The site on this target, a YCII-related domain-containing protein from Actinomycetes, poses a problem of mixed chemistry. Its helices and neighbouring loop present alanines, prolines, a leucine and a phenylalanine among serines and charged side chains, so a binder must cover nonpolar surface while accommodating the polar groups beside it.

Target sequence: MAYFAVRYTYSDDTAELDRVRPSHREFLASLTAGPLVASGPFVGAARPSALLLLRAGSGDEVTSALDADPFWAAGLIGERLVEEWNPIIGVFADN

Starting minibinder, 92 residues: SNLSKKEAKEILEEITEKYGDNVRKFGKFRKFALEAAKEKSSENGIKAFDAFSKLFPDFLREEGLSEKALEVLIKALEKAKEELIKAIEKLK

Co-folded model of the target and the binder:
Amino acid sequence: MAYFAVRYTYSDDTAELDRVRPSHREFLASLTAGPLVASGPFVGAARPSALLLLRAGSGDEVTSALDADPFWAAGLIGERLVEEWNPIIGVFADN
Amino acid sequence: SNLSKKEAKEILEEITEKYGDNVRKFGKFRKFALEAAKEKSSENGIKAFDAFSKLFPDFLREEGLSEKALEVLIKALEKAKEELIKAIEKLK
Repeated sequence: MAYFAVRYTYSDDTAELDRVRPSHREFLASLTAGPLVASGPFVGAARPSALLLLRAGSGDEVTSALDADPFWAAGLIGERLVEEWNPIIGVFADN
Repeated sequence: SNLSKKEAKEILEEITEKYGDNVRKFGKFRKFALEAAKEKSSENGIKAFDAFSKLFPDFLREEGLSEKALEVLIKALEKAKEELIKAIEKLK
């Protein structure tokens, strides 16, 4: 298991984002059964965007699971960047 | 050794009782995988379900699920994938 940092950059279709957001939040809640460690928007970003932190066996597992996100299915995510993240210092550091 | 269908069902019921929140959340994820198949493609829905169903036993192992129960769960998740594929076929 490794950590993965995922950055969502949303489309500018705020009406559709607002309509789908409750379903998106329920989807994220369903992932807290395992891989989703944390999720939240960036504050004050030039473009609406969010960080998702996941634990998984590979980046492919991350992208495959996130393909079920209602935002992704509805085409509301303009960019989804997935990077493996190694927390060597702090509360997520390996003992 | 080979477990009977009755023994496997009893183990799955114990998993559901002991890890109820995780099982309910996984069940909700299955619904989202099915909706993704409807909105994007059947391939996306199947891949999403397969990815989480491979991760789910590992997270329950961390929560203390026994290796015997993990084997039963893994077999049940393989069957659940087949059932999801059939459900997707009915959406056509």

Every structure and outcome here comes from computation, and none from experiment. The binder meets the target with its first two helices, and mutations always refer to the binder.

F29V shrinks a helix 1 residue that lies against target F27, L31, A65 and A68. It is predicted to destabilize the complex severely, leaving no reliable pose. Valine is probably too short to reach this nonpolar patch.

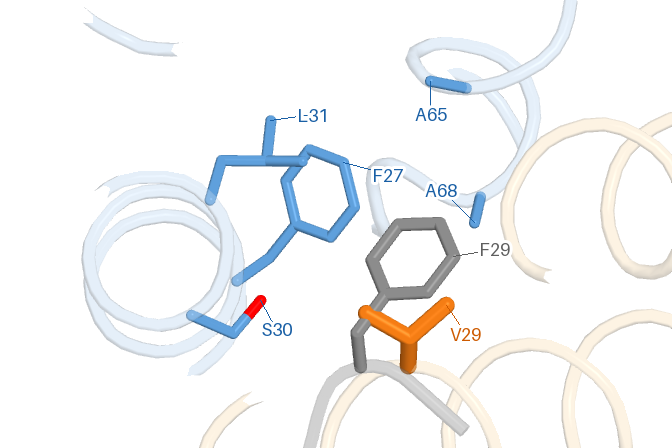
F29V laid onto the earlier pose, with the old side chain gray, the new one orange and target F27, S30, L31, A65 and A68 blue. The close-ups each come from a single predicted structure, whose polar contacts are dashed; the text counts only contacts that most of the models share.

The next variant combines F32E, A36L, K40W and F59M. Binder F32 touches target S23, E26, F27 and P70; A36 meets target A68; K40 meets target W72 and A73; and F59 covers target M1, G34, P35 and R55. Strong destabilization is predicted, and the binder's placement becomes uncertain. Repulsion from target E26 may contribute, but no mutation is isolated.

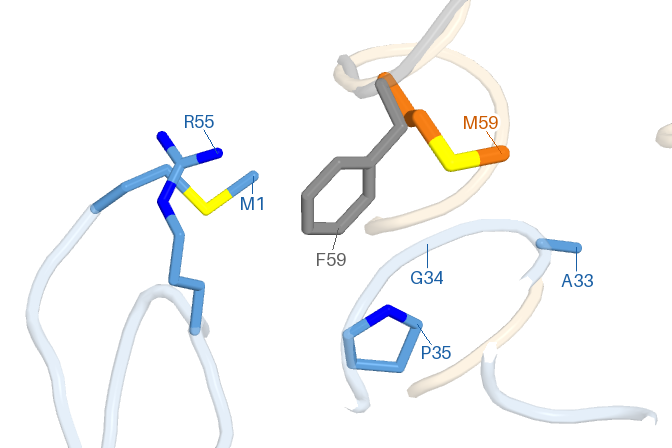
F59M overlaid on the earlier pose, near target M1, G34, P35 and R55.

K25L replaces a helix 1 lysine that rests on target S30 and A33 and hydrogen-bonds to T32. The modelled complex is greatly destabilized, with no dependable arrangement. A likely cause is that leucine's side chain cannot make that bond.

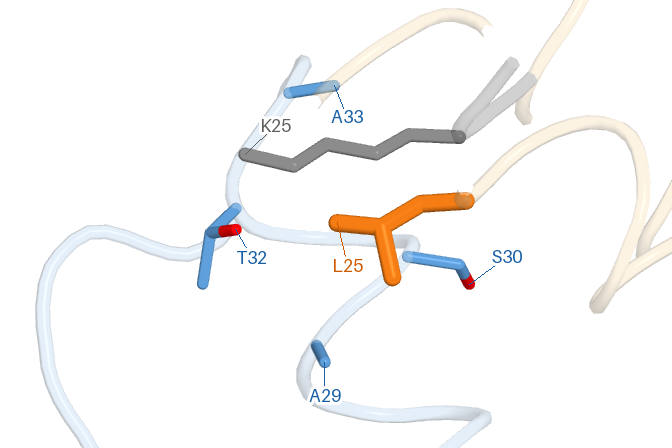
K25L beside target A29, S30, T32 and A33.

In helix 2, L55K changes a leucine seated among target M1, P35, A56 and E61. This is predicted to destabilize the complex sharply, and no clear pose emerges. Partly burying a charge probably costs more than pairing with target E61 could repay.

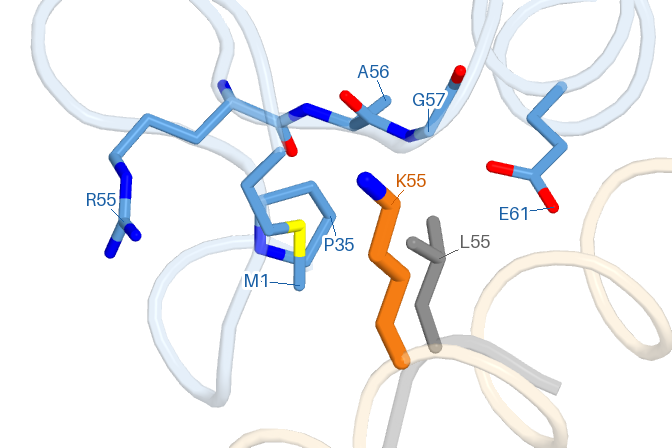
L55K on the earlier pose, with target M1, P35, A56 and E61.

F32H alters the helix 1 ring that lies over target S23, E26, F27 and P70. It is predicted to stabilize the complex and becomes the running best. Histidine gives up P70, keeps the other contacts and hydrogen-bonds to E26, which may explain the gain. Binder A48 also reaches target A65.

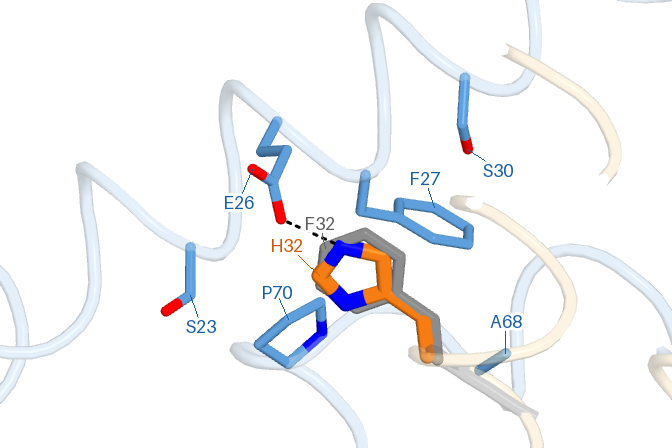
F32H among target S23, E26, F27 and P70.

On that background come K25M, K28Q, H32N and L55F. Binder K25 and H32 hydrogen-bond to target T32 and E26 respectively, K28 grazes target E26 and S30, and L55 sits by target P35 and A56. The set is predicted to be highly destabilizing, with no trustworthy pose. Losing the T32 bond would echo K25L, although the other mutations may share responsibility.

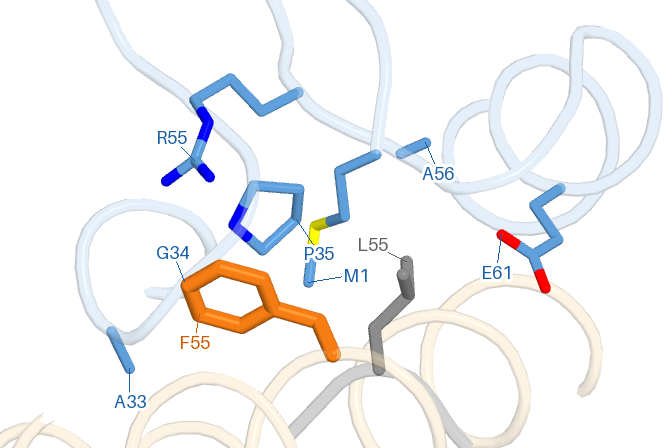
L55F superimposed on the earlier pose, by target M1, P35, A56 and E61.

K28R, E39D, K47R and A48L are made together. The first three positions only brush the target, at E26 and S30, A73, and S64 respectively, while binder A48 presses against target A65 and A68. Predicted stability falls steeply, leaving the binding mode unresolved. Leucine may crowd a close approach between helices, though it is not tested alone.

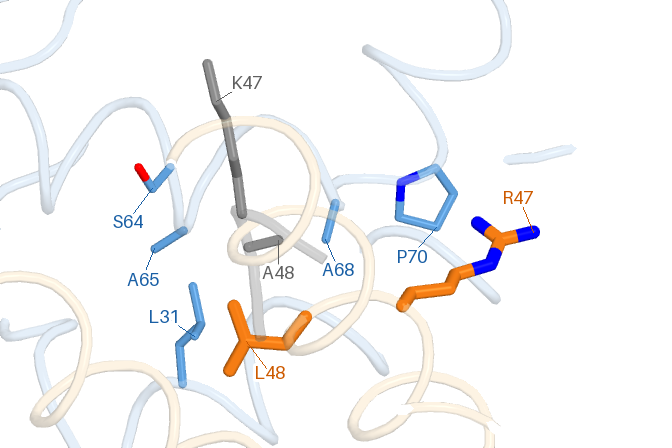
A48L and K47R facing target S64, A65 and A68.

F52M exchanges a helix 2 ring that contacts target L31, A33 and P35 for a flexible chain. The mutation is predicted to stabilize the complex and joins H32 in the running best. Methionine retains only P35. Binder F56 gains target A33 as binder N22 loses it, and binder L55 leaves target M1. The slimmer side chain may let its neighbours settle, but the contacts alone do not explain the gain.

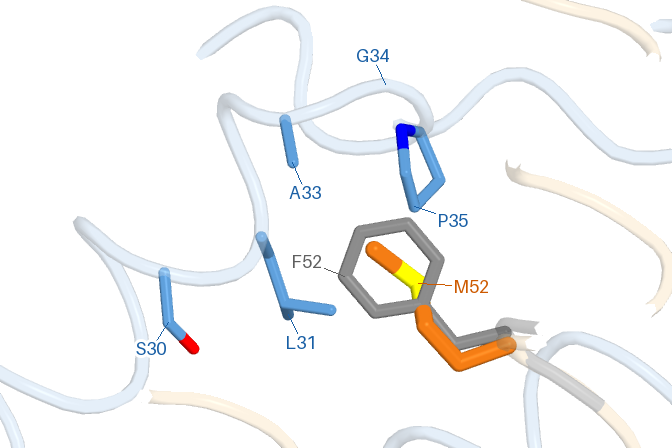
F52M next to target L31, A33 and P35.

L55M varies the leucine now touching target P35, A56 and E61. Predicted stability is essentially unchanged, so the running best keeps leucine. Methionine has the same partners, and binder N22 gains a hydrogen bond to the backbone of target A33. Either nonpolar chain seems to fit.

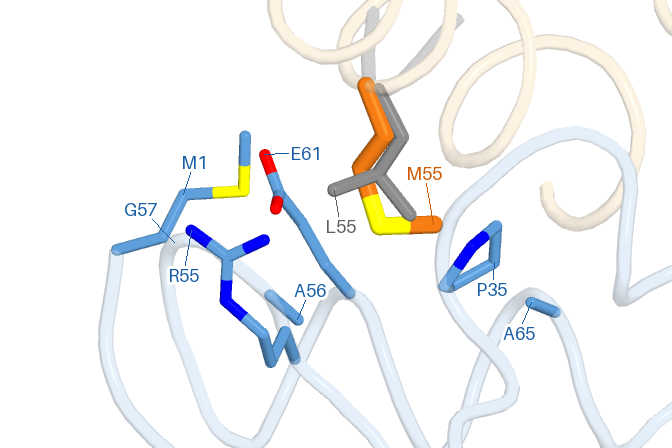
L55M against target P35, A56 and E61.

Another variant carries F29Q, K40E, N44E and A51K. Binder F29 covers the patch around target L31, K40 touches target A73, N44 touches target D67, and A51 fits against target E61, S64 and A65. The complex is predicted to be heavily destabilized and cannot be placed reliably. Lost nonpolar contact, an acid near D67 and crowding at binder position 51 are all plausible causes.

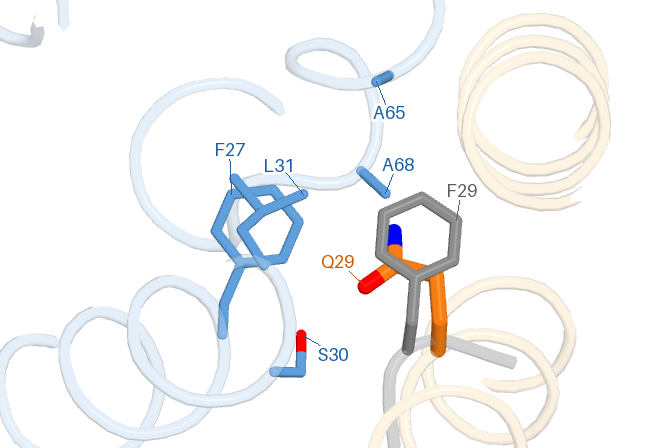
F29Q laid onto the earlier pose, near target F27, L31, A65 and A68.

H32F, N44T, L55M and V72A follow as a group. Binder H32 bonds to target E26 and touches F27, N44 meets target D67, L55 meets target P35, A56 and E61, and V72 in helix 3 has no lasting target contact. Together they are predicted to stabilize the complex, and all pass into the running best.

The restored F32 trades the hydrogen bond for contact with target P70, while T44 and M55 keep their predecessors' partners and A72 stays off the interface. Binder N22 touches target A33 and bonds to its backbone, and M52 reaches target L31. Binder F29, E39 and F59 lose target A68, A73 and M1 respectively. No single mutation can take the credit, and the result does not show that phenylalanine itself beats histidine.

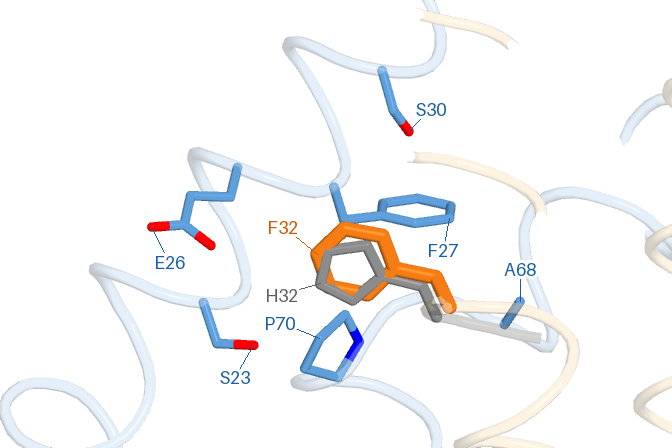
H32F with target E26, F27 and P70.

M52F returns a ring to the position where methionine touches target L31 and P35. It is predicted to destabilize the complex. The ring adds target S30 and A33, and binder K31 forms a salt bridge with target E26, but binder F29 and K54 lose target A65 and E61 respectively. Bulk here apparently disturbs packing elsewhere, consistent with F52M.

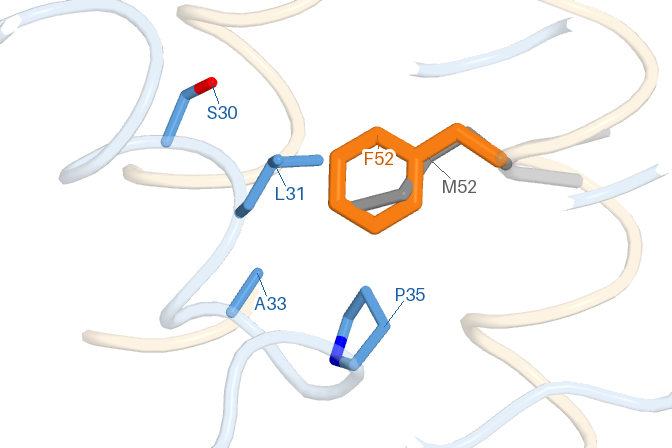
M52F beside target S30, L31, A33 and P35.

F32Y adds a hydroxyl to the ring contacting target E26, F27 and P70. The modelled complex is about as stable as before, and F32 stays. Tyrosine adds contact with target S23 and a hydrogen bond to E26, which also pairs with binder K31. Bonding to E26 therefore seems no guarantee of a gain.

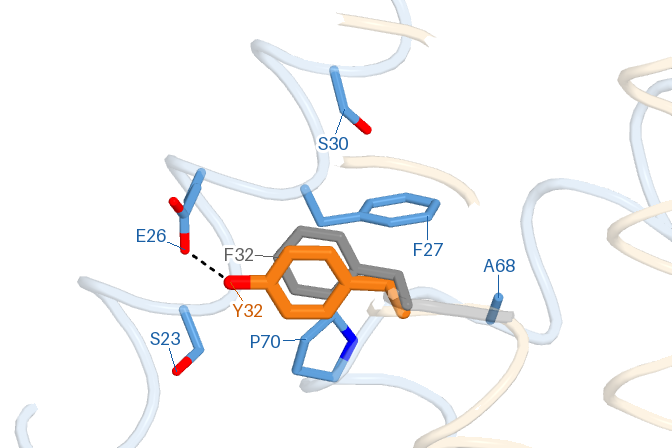
F32Y among target S23, E26, F27 and P70.

K25N shortens the residue that lies along target S30, T32 and A33 and bonds to T32. Little change in stability is predicted, and lysine is retained. Asparagine preserves the bond and the contacts with S30 and A33. Set beside K25L, this suggests that hydrogen bonding matters more here than charge.

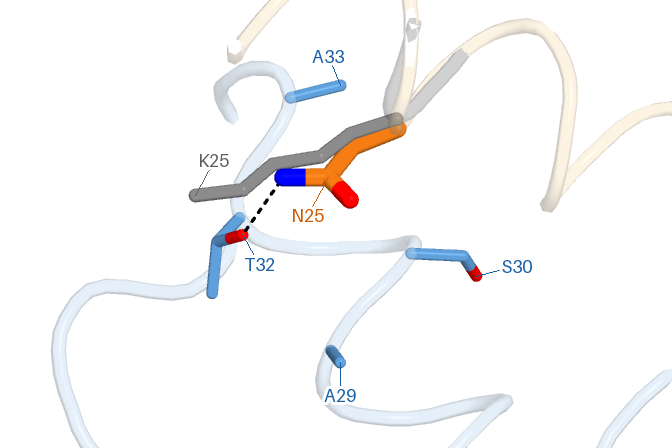
K25N near target S30, T32 and A33.

E39A removes a helix 1 acid that no longer makes a persistent target contact. Its predicted effect is neutral, and it is not carried forward. Alanine only skims target A73, as might be expected of a peripheral position.

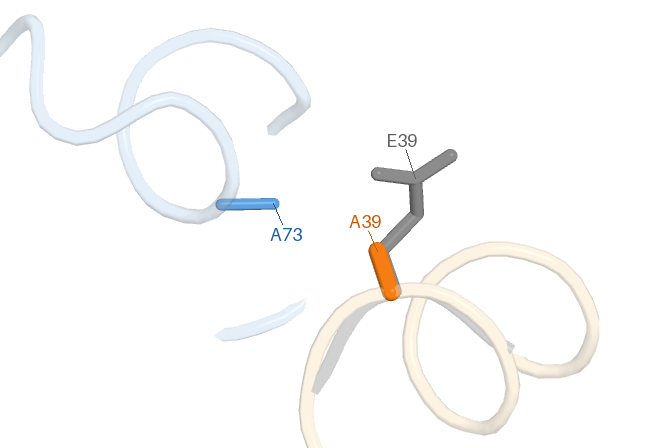
E39A opposite target A73.

F29Q, A33L, K40Q and K54R are combined next. Binder F29 contacts target F27, L31 and A65, binder A33 grazes target A68, and binder K40 and K54 touch target A73 and E61 respectively. The variant is predicted to destabilize the complex and is set aside.

Q29 leaves its patch to bond with the backbone of target S30. Q40 bonds to the backbone of target D67, and binder R54 and K31 form salt bridges with target E61 and E26. Binder M52 shifts from target P35 toward F27 and A65, and T44 loses target D67. The new polar links may fail to make up for the missing ring, though the mutations' effects cannot be separated.

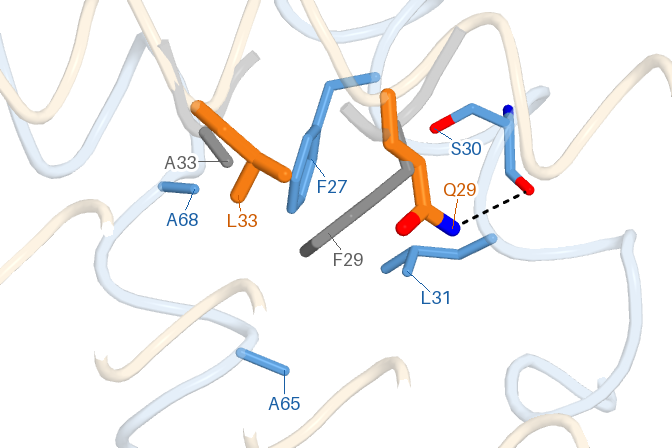
F29Q and A33L with target F27, S30, L31, A65 and A68.

F59A removes a helix 2 ring that now touches only target G34. Predicted stability holds roughly level, and the running best stands. Alanine still meets G34, although binder A51 loses target A65, so the ring appears dispensable in this background.

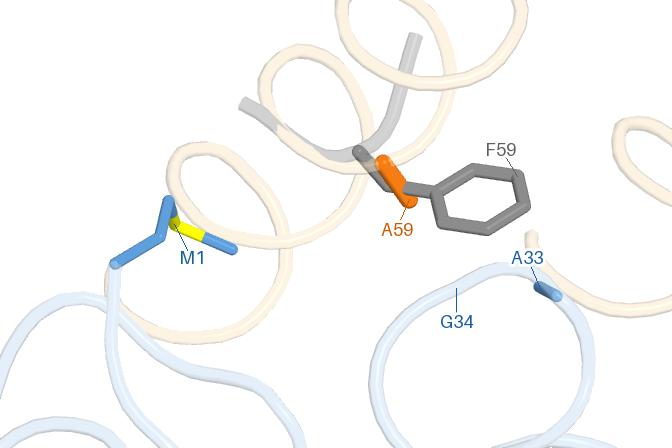
F59A by target M1, A33 and G34.

The best design overall differs from the start by N44T, F52M, L55M and V72A. Its interface is modelled with confidence, and its complex is predicted to be far more stable than the starting one.

Final sequence: SNLSKKEAKEILEEITEKYGDNVRKFGKFRKFALEAAKEKSSETGIKAFDAMSKMFPDFLREEGLSEKALEALIKALEKAKEELIKAIEKLK

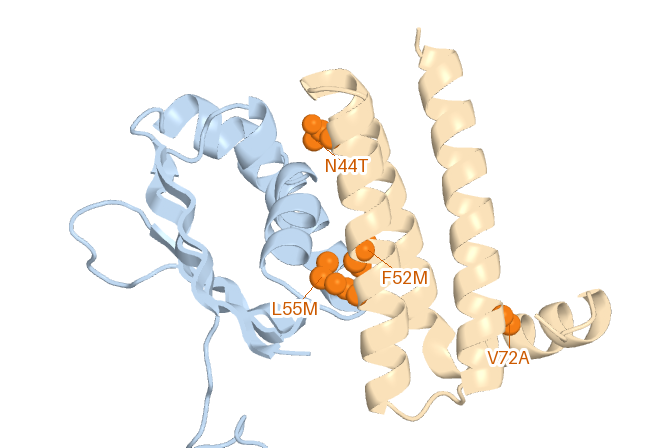
The whole final complex, with the target pale blue, the binder pale orange and side chains that differ from the start as orange spheres.

For this target, the predictions favor a nonpolar centre with polar groups at its edge. That centre is phenylalanine at binder position 29, over target F27, L31 and A65; methionine in preference to phenylalanine at 52, against target L31 and P35; and leucine or methionine at 55, by target P35 and A56. At the edge, they favor a hydrogen-bonding lysine or asparagine at 25 for target T32, and a histidine, phenylalanine or tyrosine ring at 32 beside target E26 and F27. Binder positions 39 and 59 tolerate alanine.

The predictions disfavor shrinking position 29, charging 55 with lysine or making 25 purely nonpolar. More tentatively, since the evidence comes only from combined mutations, they argue against glutamine at 29 and against enlarging the binder's alanines at 36, 48 and 51.